# Side-chain substitutions in a minibinder against an IphP-type phosphatase

The target was the IphP-type tyrosine/serine-protein phosphatase of Akkermansia glycaniphila: MNVLPVPDDSWVILRPLGLPSGCVGTLFLMGMPGYHRADGSPKEAYGCLQKHGVDFLVNLVGISEMEERGAAYAEDWKAGRVPVDEALHFPLNDYAAPADARSFARLSHRMVARLKRGGSVAVHCANGMGRTGLLAVAVLMAMGVDRDEARASVRRAGSGVESQAQQEFLAGLEPMLRDGGCSAEVFA

The starting design was a 67-residue minibinder: NDDDNNGAFKSAEELKKFLDKMIARYYPTKKDKLHYVKRFLNMLYKNGEISESTYKYLLDYFKKLLQ

This is the structural model for those sequences.
């Protein structure tokens, strides 16, 4: 057996998540732009977002954490310089569950609506694993995927729900995602 | 086998192959590769999805691989 495969010329920053058949949009999971670069530069991540036509970016990282873990990106974020058509800030502490279940459900449904219209959506936290995984599971559940299957699918995309608090939050959120409590009327 | 989980991975070897592919494709440096592996394995272990022996085996494997 040979040594590990040599990486190709293009590292893939965006990880696609499999969506239910019939959904024409694309959901990407990622770490914070620049987080995995030795120089901290977010430029490669910006190029990937533009190349894949990402039109809606959801940022799950609080300002203080961004400043600590990715100062260059934090500066660009605060200045409105991230090159996407639409960006939404929904900060969560690492390993923490959202404080407001209804606002998280509304975010999930907003992402689903964009995906159903064929949009390309990306979500990031710092490492691209826990908080990103939590929202990814919620989006799949809002699309009708069983919770256990949604969790498994997100793990196969390399993310996942990391804390007990997040797992319990997700279980409590499920009825709200499925019954349409965050209907189009609420978002309009 | 004893390391079956009800979710994503059926064996320690399946998980190892998955992590090999993930770090090769998505994580450019040895430091980032190892950090990702540690965090992913810890998540599965804390959630009860893999045994302590699987956790230690895979962590040791990747530490040696990525030294």
């Amino acid at each position: 057996m040979n040594v590990l495969p040599v990486p190709d010329d293009s590292w893939v920053i965006l990880r696609p998540l499999g969506l239910p058949s019939g959904c024409v949009g694309t959901l990407f999971l990622m770490g914070m732009p620049g987080y995995h670069r030795a120089d901290g530069s977010p430029k490669e991540a910006y190029g990937c977002l533009q190349k894949h036509g990402v039109d809606f970016l959801v940022n799950l990282v609080g300002i203080s954490e961004m400043e600590e873990r990715g100062a260059a990106y934090a500066e660009d974020w605060k200045a409105g310089r991230v090159p996407v058509d639409e960006a939404l800030h929904f900060p969560l502490n690492d390993y923490a569950a959202p404080a407001d279940a209804r606002s998280f459900a509304r975010l999930s449904h907003r992402m689903v609506a964009r995906l159903k219209r064929g949009g390309s959506v990306a979500v990031h936290c710092a490492n691209g694993m826990g908080r990103t995984g939590l929202l990814a599971v919620a989006v799949l559940m809002a699309m009708g995927v069983d919770r256990d299957e949604a969790r498994a699918s997100v793990r196969r995309a390399g993310s996942g729900v990391e804390s007990q608090a997040q797992q319990e939050f997700l279980a409590g959120l499920e009825p709200m995602l499925r019954d349409g409590g965050c209907s189009a009327e609420v978002f309009a | 086998n004893d390391d079956d989980n009800n979710g994503a991975f059926k064996s320690a070897e399946e998980l190892k192959k998955f992590l090999d592919k993930m770090i090769a494709r998505y994580y450019p440096t040895k430091k980032d590769k190892l950090h990702y592996v540690k965090r992913f394995l810890n998540m599965l272990y804390k959630n009860g999805e893999i045994s302590e022996s699987t956790y230690k085996y895979l962590l040791d494997y990747f530490k040696k691989l990525l030294q």

The site consisted largely of target loops, including W11 to P16, H36, D94, Y95, N127 and G158 to E162, together with helical residues such as M129, R151, R155, R156 and Q167. All structures and binding changes described here were predicted computationally, and none was observed experimentally. Each step was compared with the parent sequence, the best design up to that point.

## 1. Positions 36 and 40

With Y36->T and F40->Y, the design was expected to be a stronger binder. In the binder's second helix, Y36 had hydrogen-bonded to the backbone of target G158, whereas threonine only grazed the target. Tyrosine at 40 retained phenylalanine's packing against target M129 and G158 and added a hydrogen bond to the R155 backbone, plausibly compensating. Both substitutions were carried forward.

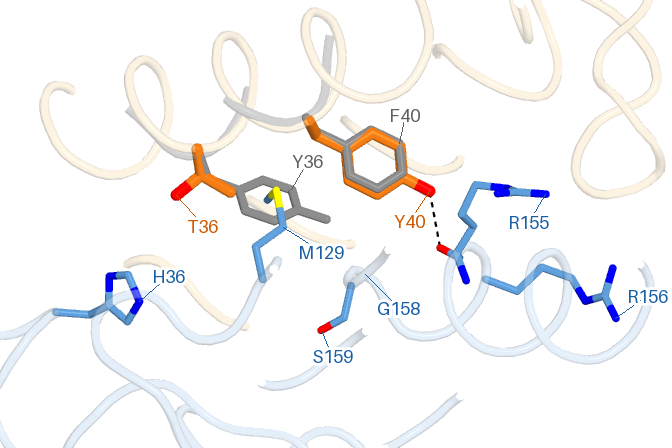
Y36->T and F40->Y near target M129, R155 and G158, with old side chains gray, new ones orange and target residues blue. Throughout, dashed lines are the polar contacts of just the one model drawn; a bond that most other predictions lack is treated as absent in the text.

## 2. Positions 25 and 47

R25->L with N47->H was expected to make a much weaker binder. Leucine, in the first helix, packed better on target V12. Histidine, in the second, preserved asparagine's hydrogen bond to target Q167 but switched backbone partner from V161 to E162. Binder M22 also left target G158, suggesting a disturbed fit.

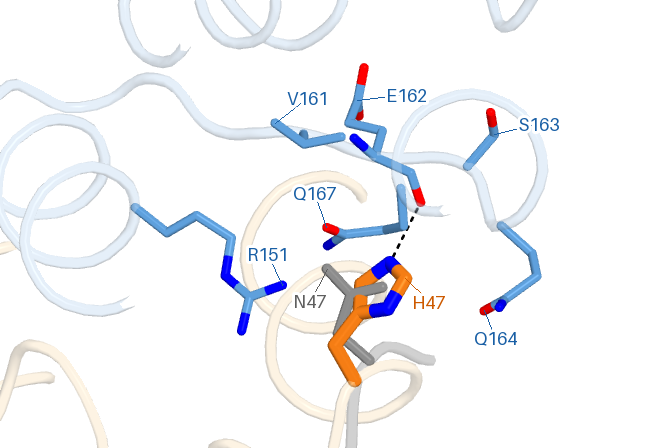
N47->H near target V161, E162 and Q167.

## 3. Positions 21, 25 and 49

A stronger binder was expected from K21->E, R25->K and E49->D, which all entered the parent sequence. Binder position 21 made no lasting contact, and 25 remained marginal. The shorter loop aspartate held the salt bridge to target R155 but lost that to R151. These contacts did not explain the gain.

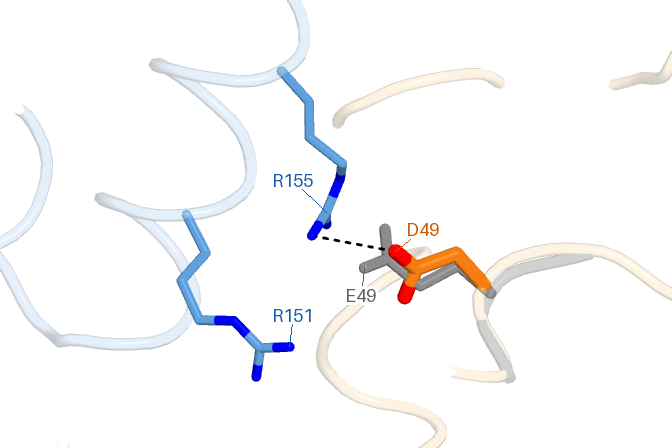
E49->D beside target R151 and R155.

## 4. Positions 8, 18 and 28

The variant carrying A8->T, F18->E and P28->W was expected to be a weaker binder. Its pose shifted: binder position 8 left target A152, position 18 traded target R156 for W11, and the loop tryptophan engaged target Y35 instead of H36. The new contacts apparently did not repay those lost.

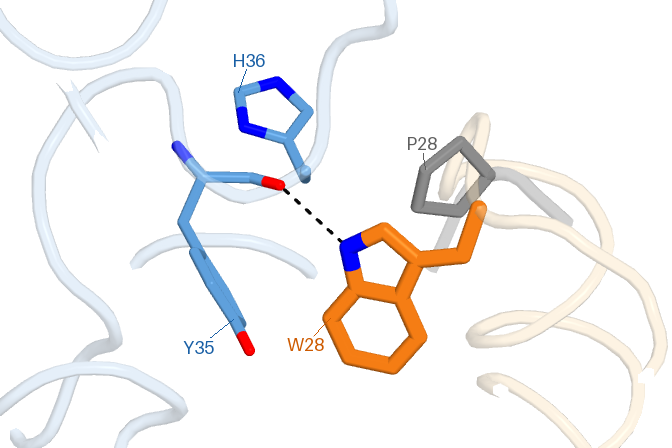
P28->W near target Y35 and H36, with the old binder laid onto the new pose.

## 5. Positions 20 and 27

D20->E and Y27->F together gave what was expected to be a weaker binder. Binder position 20 stayed off the interface, and phenylalanine lay against target H36 as tyrosine had. The missing hydroxyl may have mattered, although no contact showed why.

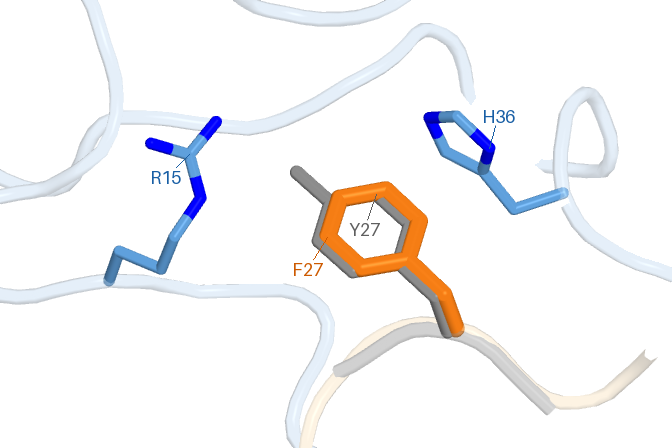
Y27->F beside target R15 and H36.

## 6. Positions 25, 32 and 39

After K25->R, D32->E and R39->L, a far weaker binder was expected. No reliable pose emerged. In the binder's second helix, D32 had hydrogen-bonded to target H36, while R39 had formed salt bridges with target D94 and E162. Leucine cannot pair with these acids, making it the likeliest cause.

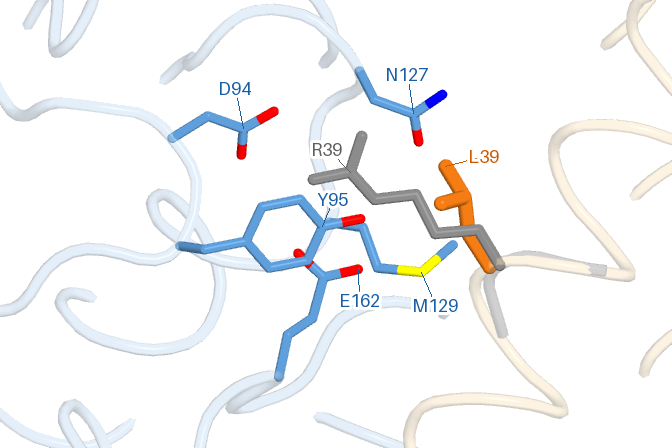
R39->L near target D94, Y95 and E162, with the variant laid onto the earlier pose.

## 7. Positions 18, 28 and 40

The combination F18->I, P28->F and Y40->R was expected to be a much weaker binder. It could not be placed with confidence. The replaced residues had packed against target R156, H36 and M129, respectively. Arginine at binder position 40 might also have been repelled by target R155.

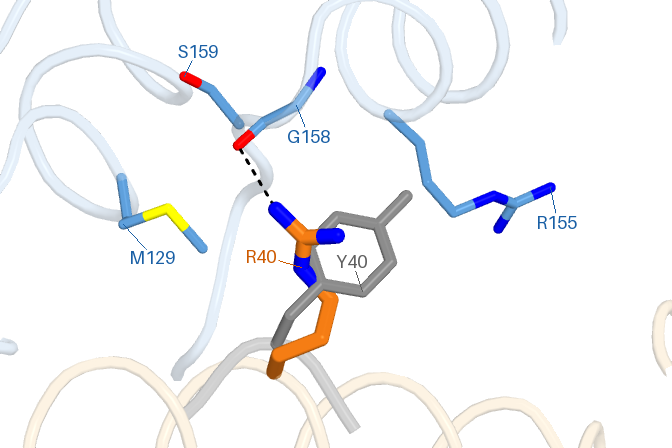
Y40->R near target M129, R155 and G158.

## 8. Positions 4 and 25

D4->M and K25->R yielded a design expected to be a stronger binder, and it became the parent sequence. Neither side chain at binder loop position 4 made persistent contact, and the restored arginine only brushed target W11 and V12, as lysine had. The contacts left the improvement unexplained.

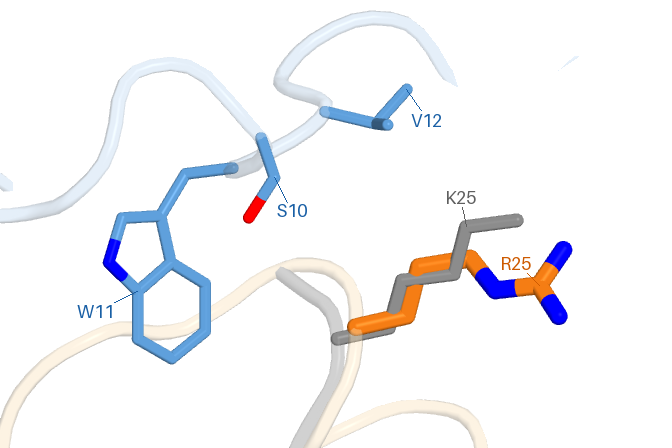
K25->R beside target W11 and V12.

## 9. Positions 28 and 35

With P28->W and H35->S, the expectation was a far weaker binder. Tryptophan kept proline's contact with target H36 but not W11, and serine lost histidine's faint contact with target N127. Binder M22 and Y26 also disengaged from target G158 and R15. Proline's rigid ring may have helped position the neighboring helix.

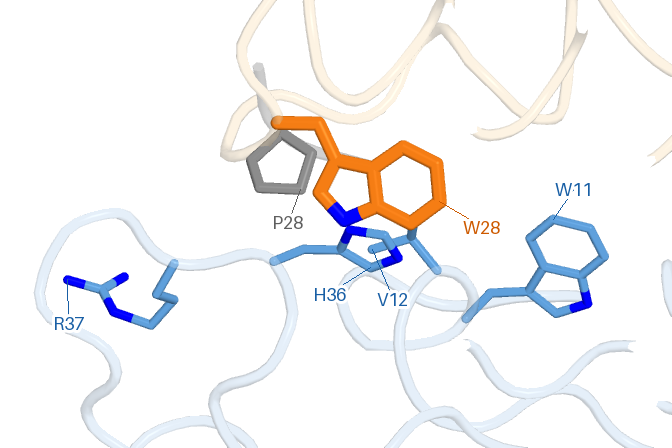
P28->W near target W11 and H36.

## 10. Positions 25 and 27

R25->I paired with Y27->F was expected to be a weaker binder. Isoleucine packed more closely than arginine on target V12, and the ring at binder position 27 stayed on target H36. As in step 2, added hydrophobic contact at 25 brought no net benefit, though the contacts offered no reason for the decline.

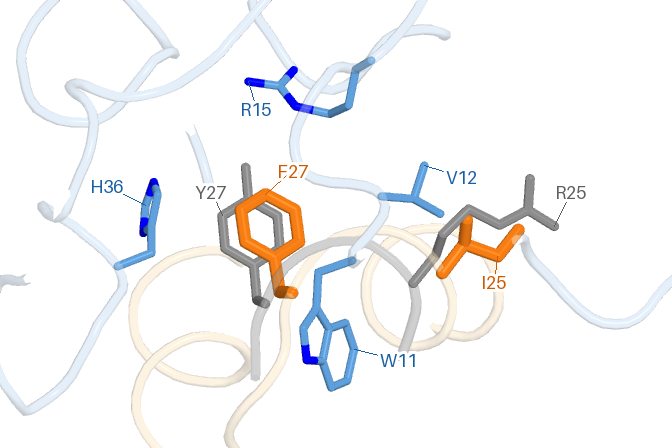
R25->I and Y27->F near target V12, R15 and H36.

## 11. Positions 40 and 47

A much weaker binder was expected from Y40->W and N47->Q. Glutamine added hydrogen bonds to target R151 and R155, but tryptophan lost tyrosine's bond to the R155 backbone. Binder G7, A8 and M22 lost their contacts, so the larger side chains may have displaced other parts of the interface.

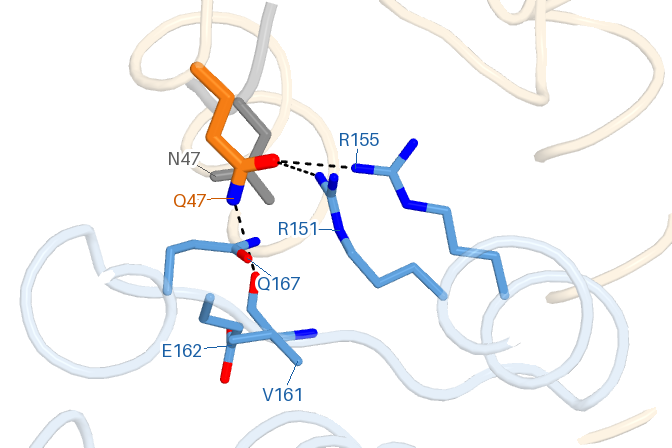
N47->Q among target R151, R155, V161 and Q167.

## 12. Positions 6 and 32

N6->D and D32->E were expected to leave binding essentially unchanged, and were not retained. Binder loop position 6 went from marginal contact to a salt bridge with target R155, perhaps too exposed to help. Glutamate preserved the hydrogen bond to target H36, a tolerance that further implicated R39->L in step 6.

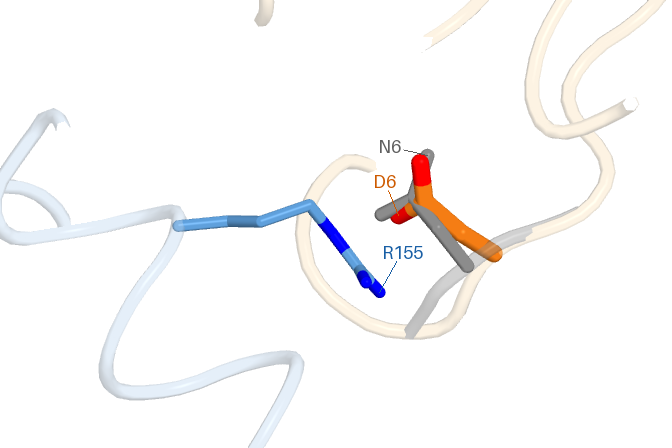
N6->D beside target R155.

## 13. Positions 6, 26 and 28

The design with N6->Y, Y26->W and P28->H was expected to be a far weaker binder. Position 6 lost its faint hold on the target. Binder Y26 had rested on target V12 and R15, but tryptophan scarcely reached V12, and histidine at 28 lost target W11. Poorer packing on this loop plausibly contributed.

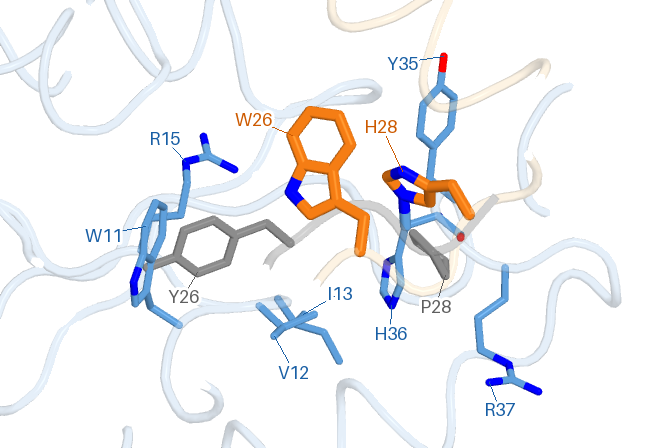
Y26->W and P28->H near target W11, V12, R15 and H36.

## 14. Positions 26, 36 and 39

Y26->T, T36->I and R39->Y produced what was expected to be a much weaker binder. The pose became uncertain. Binder T36 had been peripheral, so the likelier causes were removal of the ring against target V12 and R15 and of the charge facing target D94 and E162.

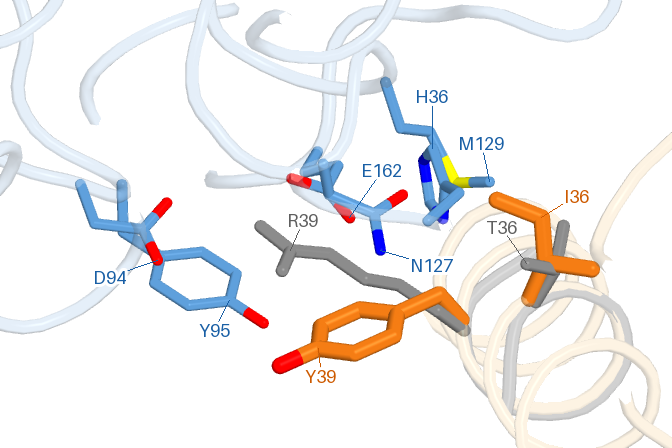
T36->I and R39->Y near target H36, D94 and E162, with the variant laid onto the earlier pose.

## 15. Positions 39 and 44

For R39->N with L44->D, a far weaker binder was again expected. Short, neutral asparagine retained only target M129 among arginine's partners. Aspartate, also in the second helix, replaced leucine's packing on target R155 with a salt bridge, which apparently could not offset the losses.

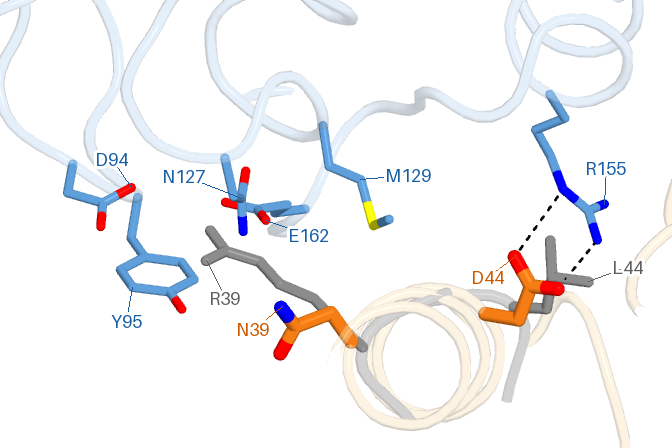
R39->N and L44->D near target D94, M129, R155 and E162.

## 16. Positions 47 and 49

N47->H and D49->Y were expected to give a much weaker binder. No dependable pose was found. Tyrosine could not reproduce aspartate's salt bridge with target R155, and histidine had already failed in step 2 to keep asparagine's bond to the target V161 backbone.

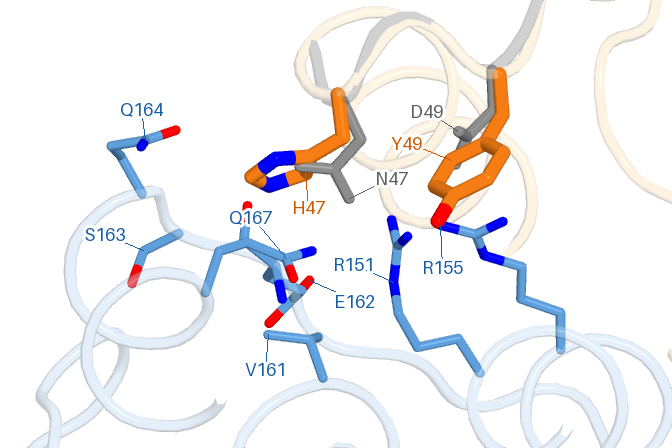
N47->H and D49->Y near target R155, V161 and Q167, with the variant laid onto the earlier pose.

## 17. Positions 18 and 49

With F18->R and D49->E, the design was expected to be a far weaker binder. Its placement was unresolved. Glutamate at 49 had paired with target R155 in the starting design, so suspicion fell on position 18, where a positive charge replaced the ring packed against target R156.

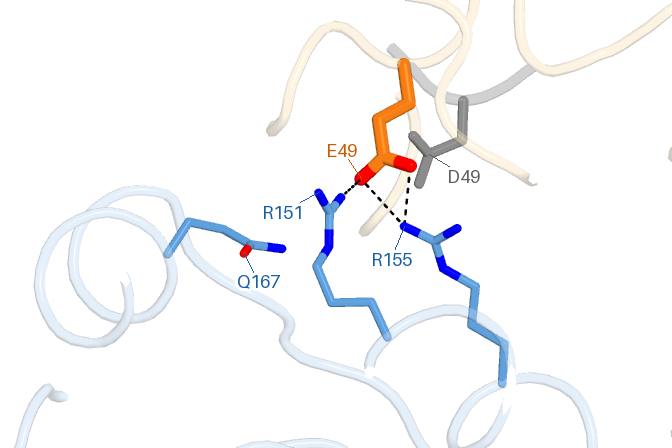
D49->E near target R151 and R155.

## 18. Positions 18 and 39

F18->L with R39->K was expected to be a much weaker binder. Neither substitution altered charge, yet no convincing pose remained. Leucine lacks the flat face that lay against target R156, and lysine lacks the broad guanidinium group that linked target D94 and E162. Either loss could have been responsible.

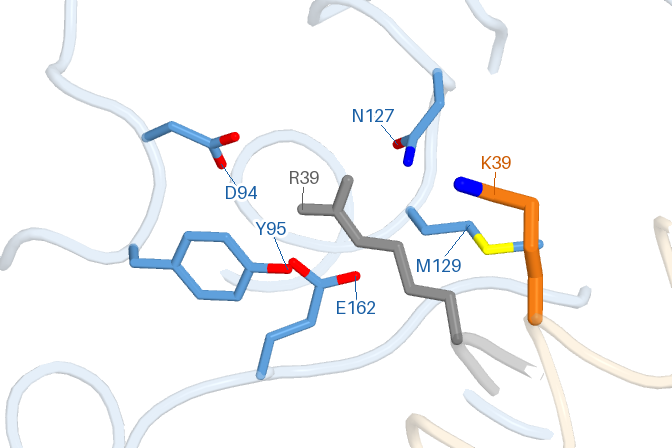
R39->K among target D94, Y95 and E162.

## What the predictions favored

The best design came from step 8: NDDMNNGAFKSAEELKKFLDEMIARYYPTKKDKLHTVKRYLNMLYKNGDISESTYKYLLDYFKKLLQ

It differed from the start by D4->M, K21->E, Y36->T, F40->Y and E49->D, had a confidently modelled interface, and was expected to be a much stronger binder.

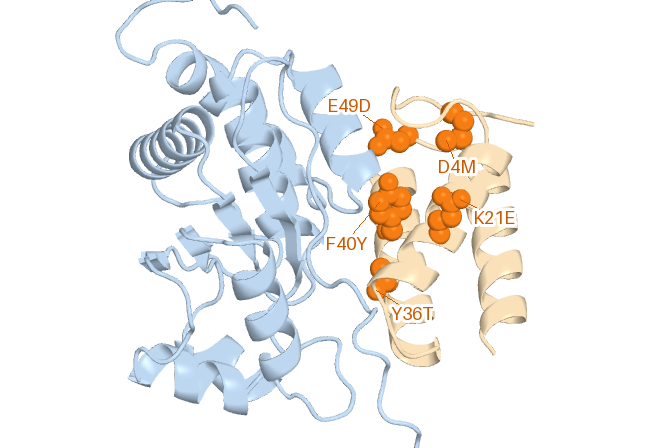
The final complex, with the target pale blue, the binder pale orange and side chains differing from the start as orange spheres.

Because substitutions always came in groups, individual preferences remained inferences. The predictions favored arginine at binder position 39, between target D94 and E162; every variant replacing it fared far worse. Along the target stretch from R155 to E162, they favored phenylalanine at binder position 18, a hydrogen-bonding tyrosine at 40, a compact amide at 47 and an acid at 49, supported by hydrophobic packing from M22, M43 and L44. Around target W11, V12, R15 and H36, they favored tyrosines at binder positions 26 and 27, proline at 28 and an acid at 32.

They disfavored designs with larger side chains at binder positions 26, 28 and 47, arginine or tryptophan at 40, an aliphatic residue at 25, or no ring at 18. Extra hydrogen bonds and salt bridges did not rescue designs that gave up established contacts.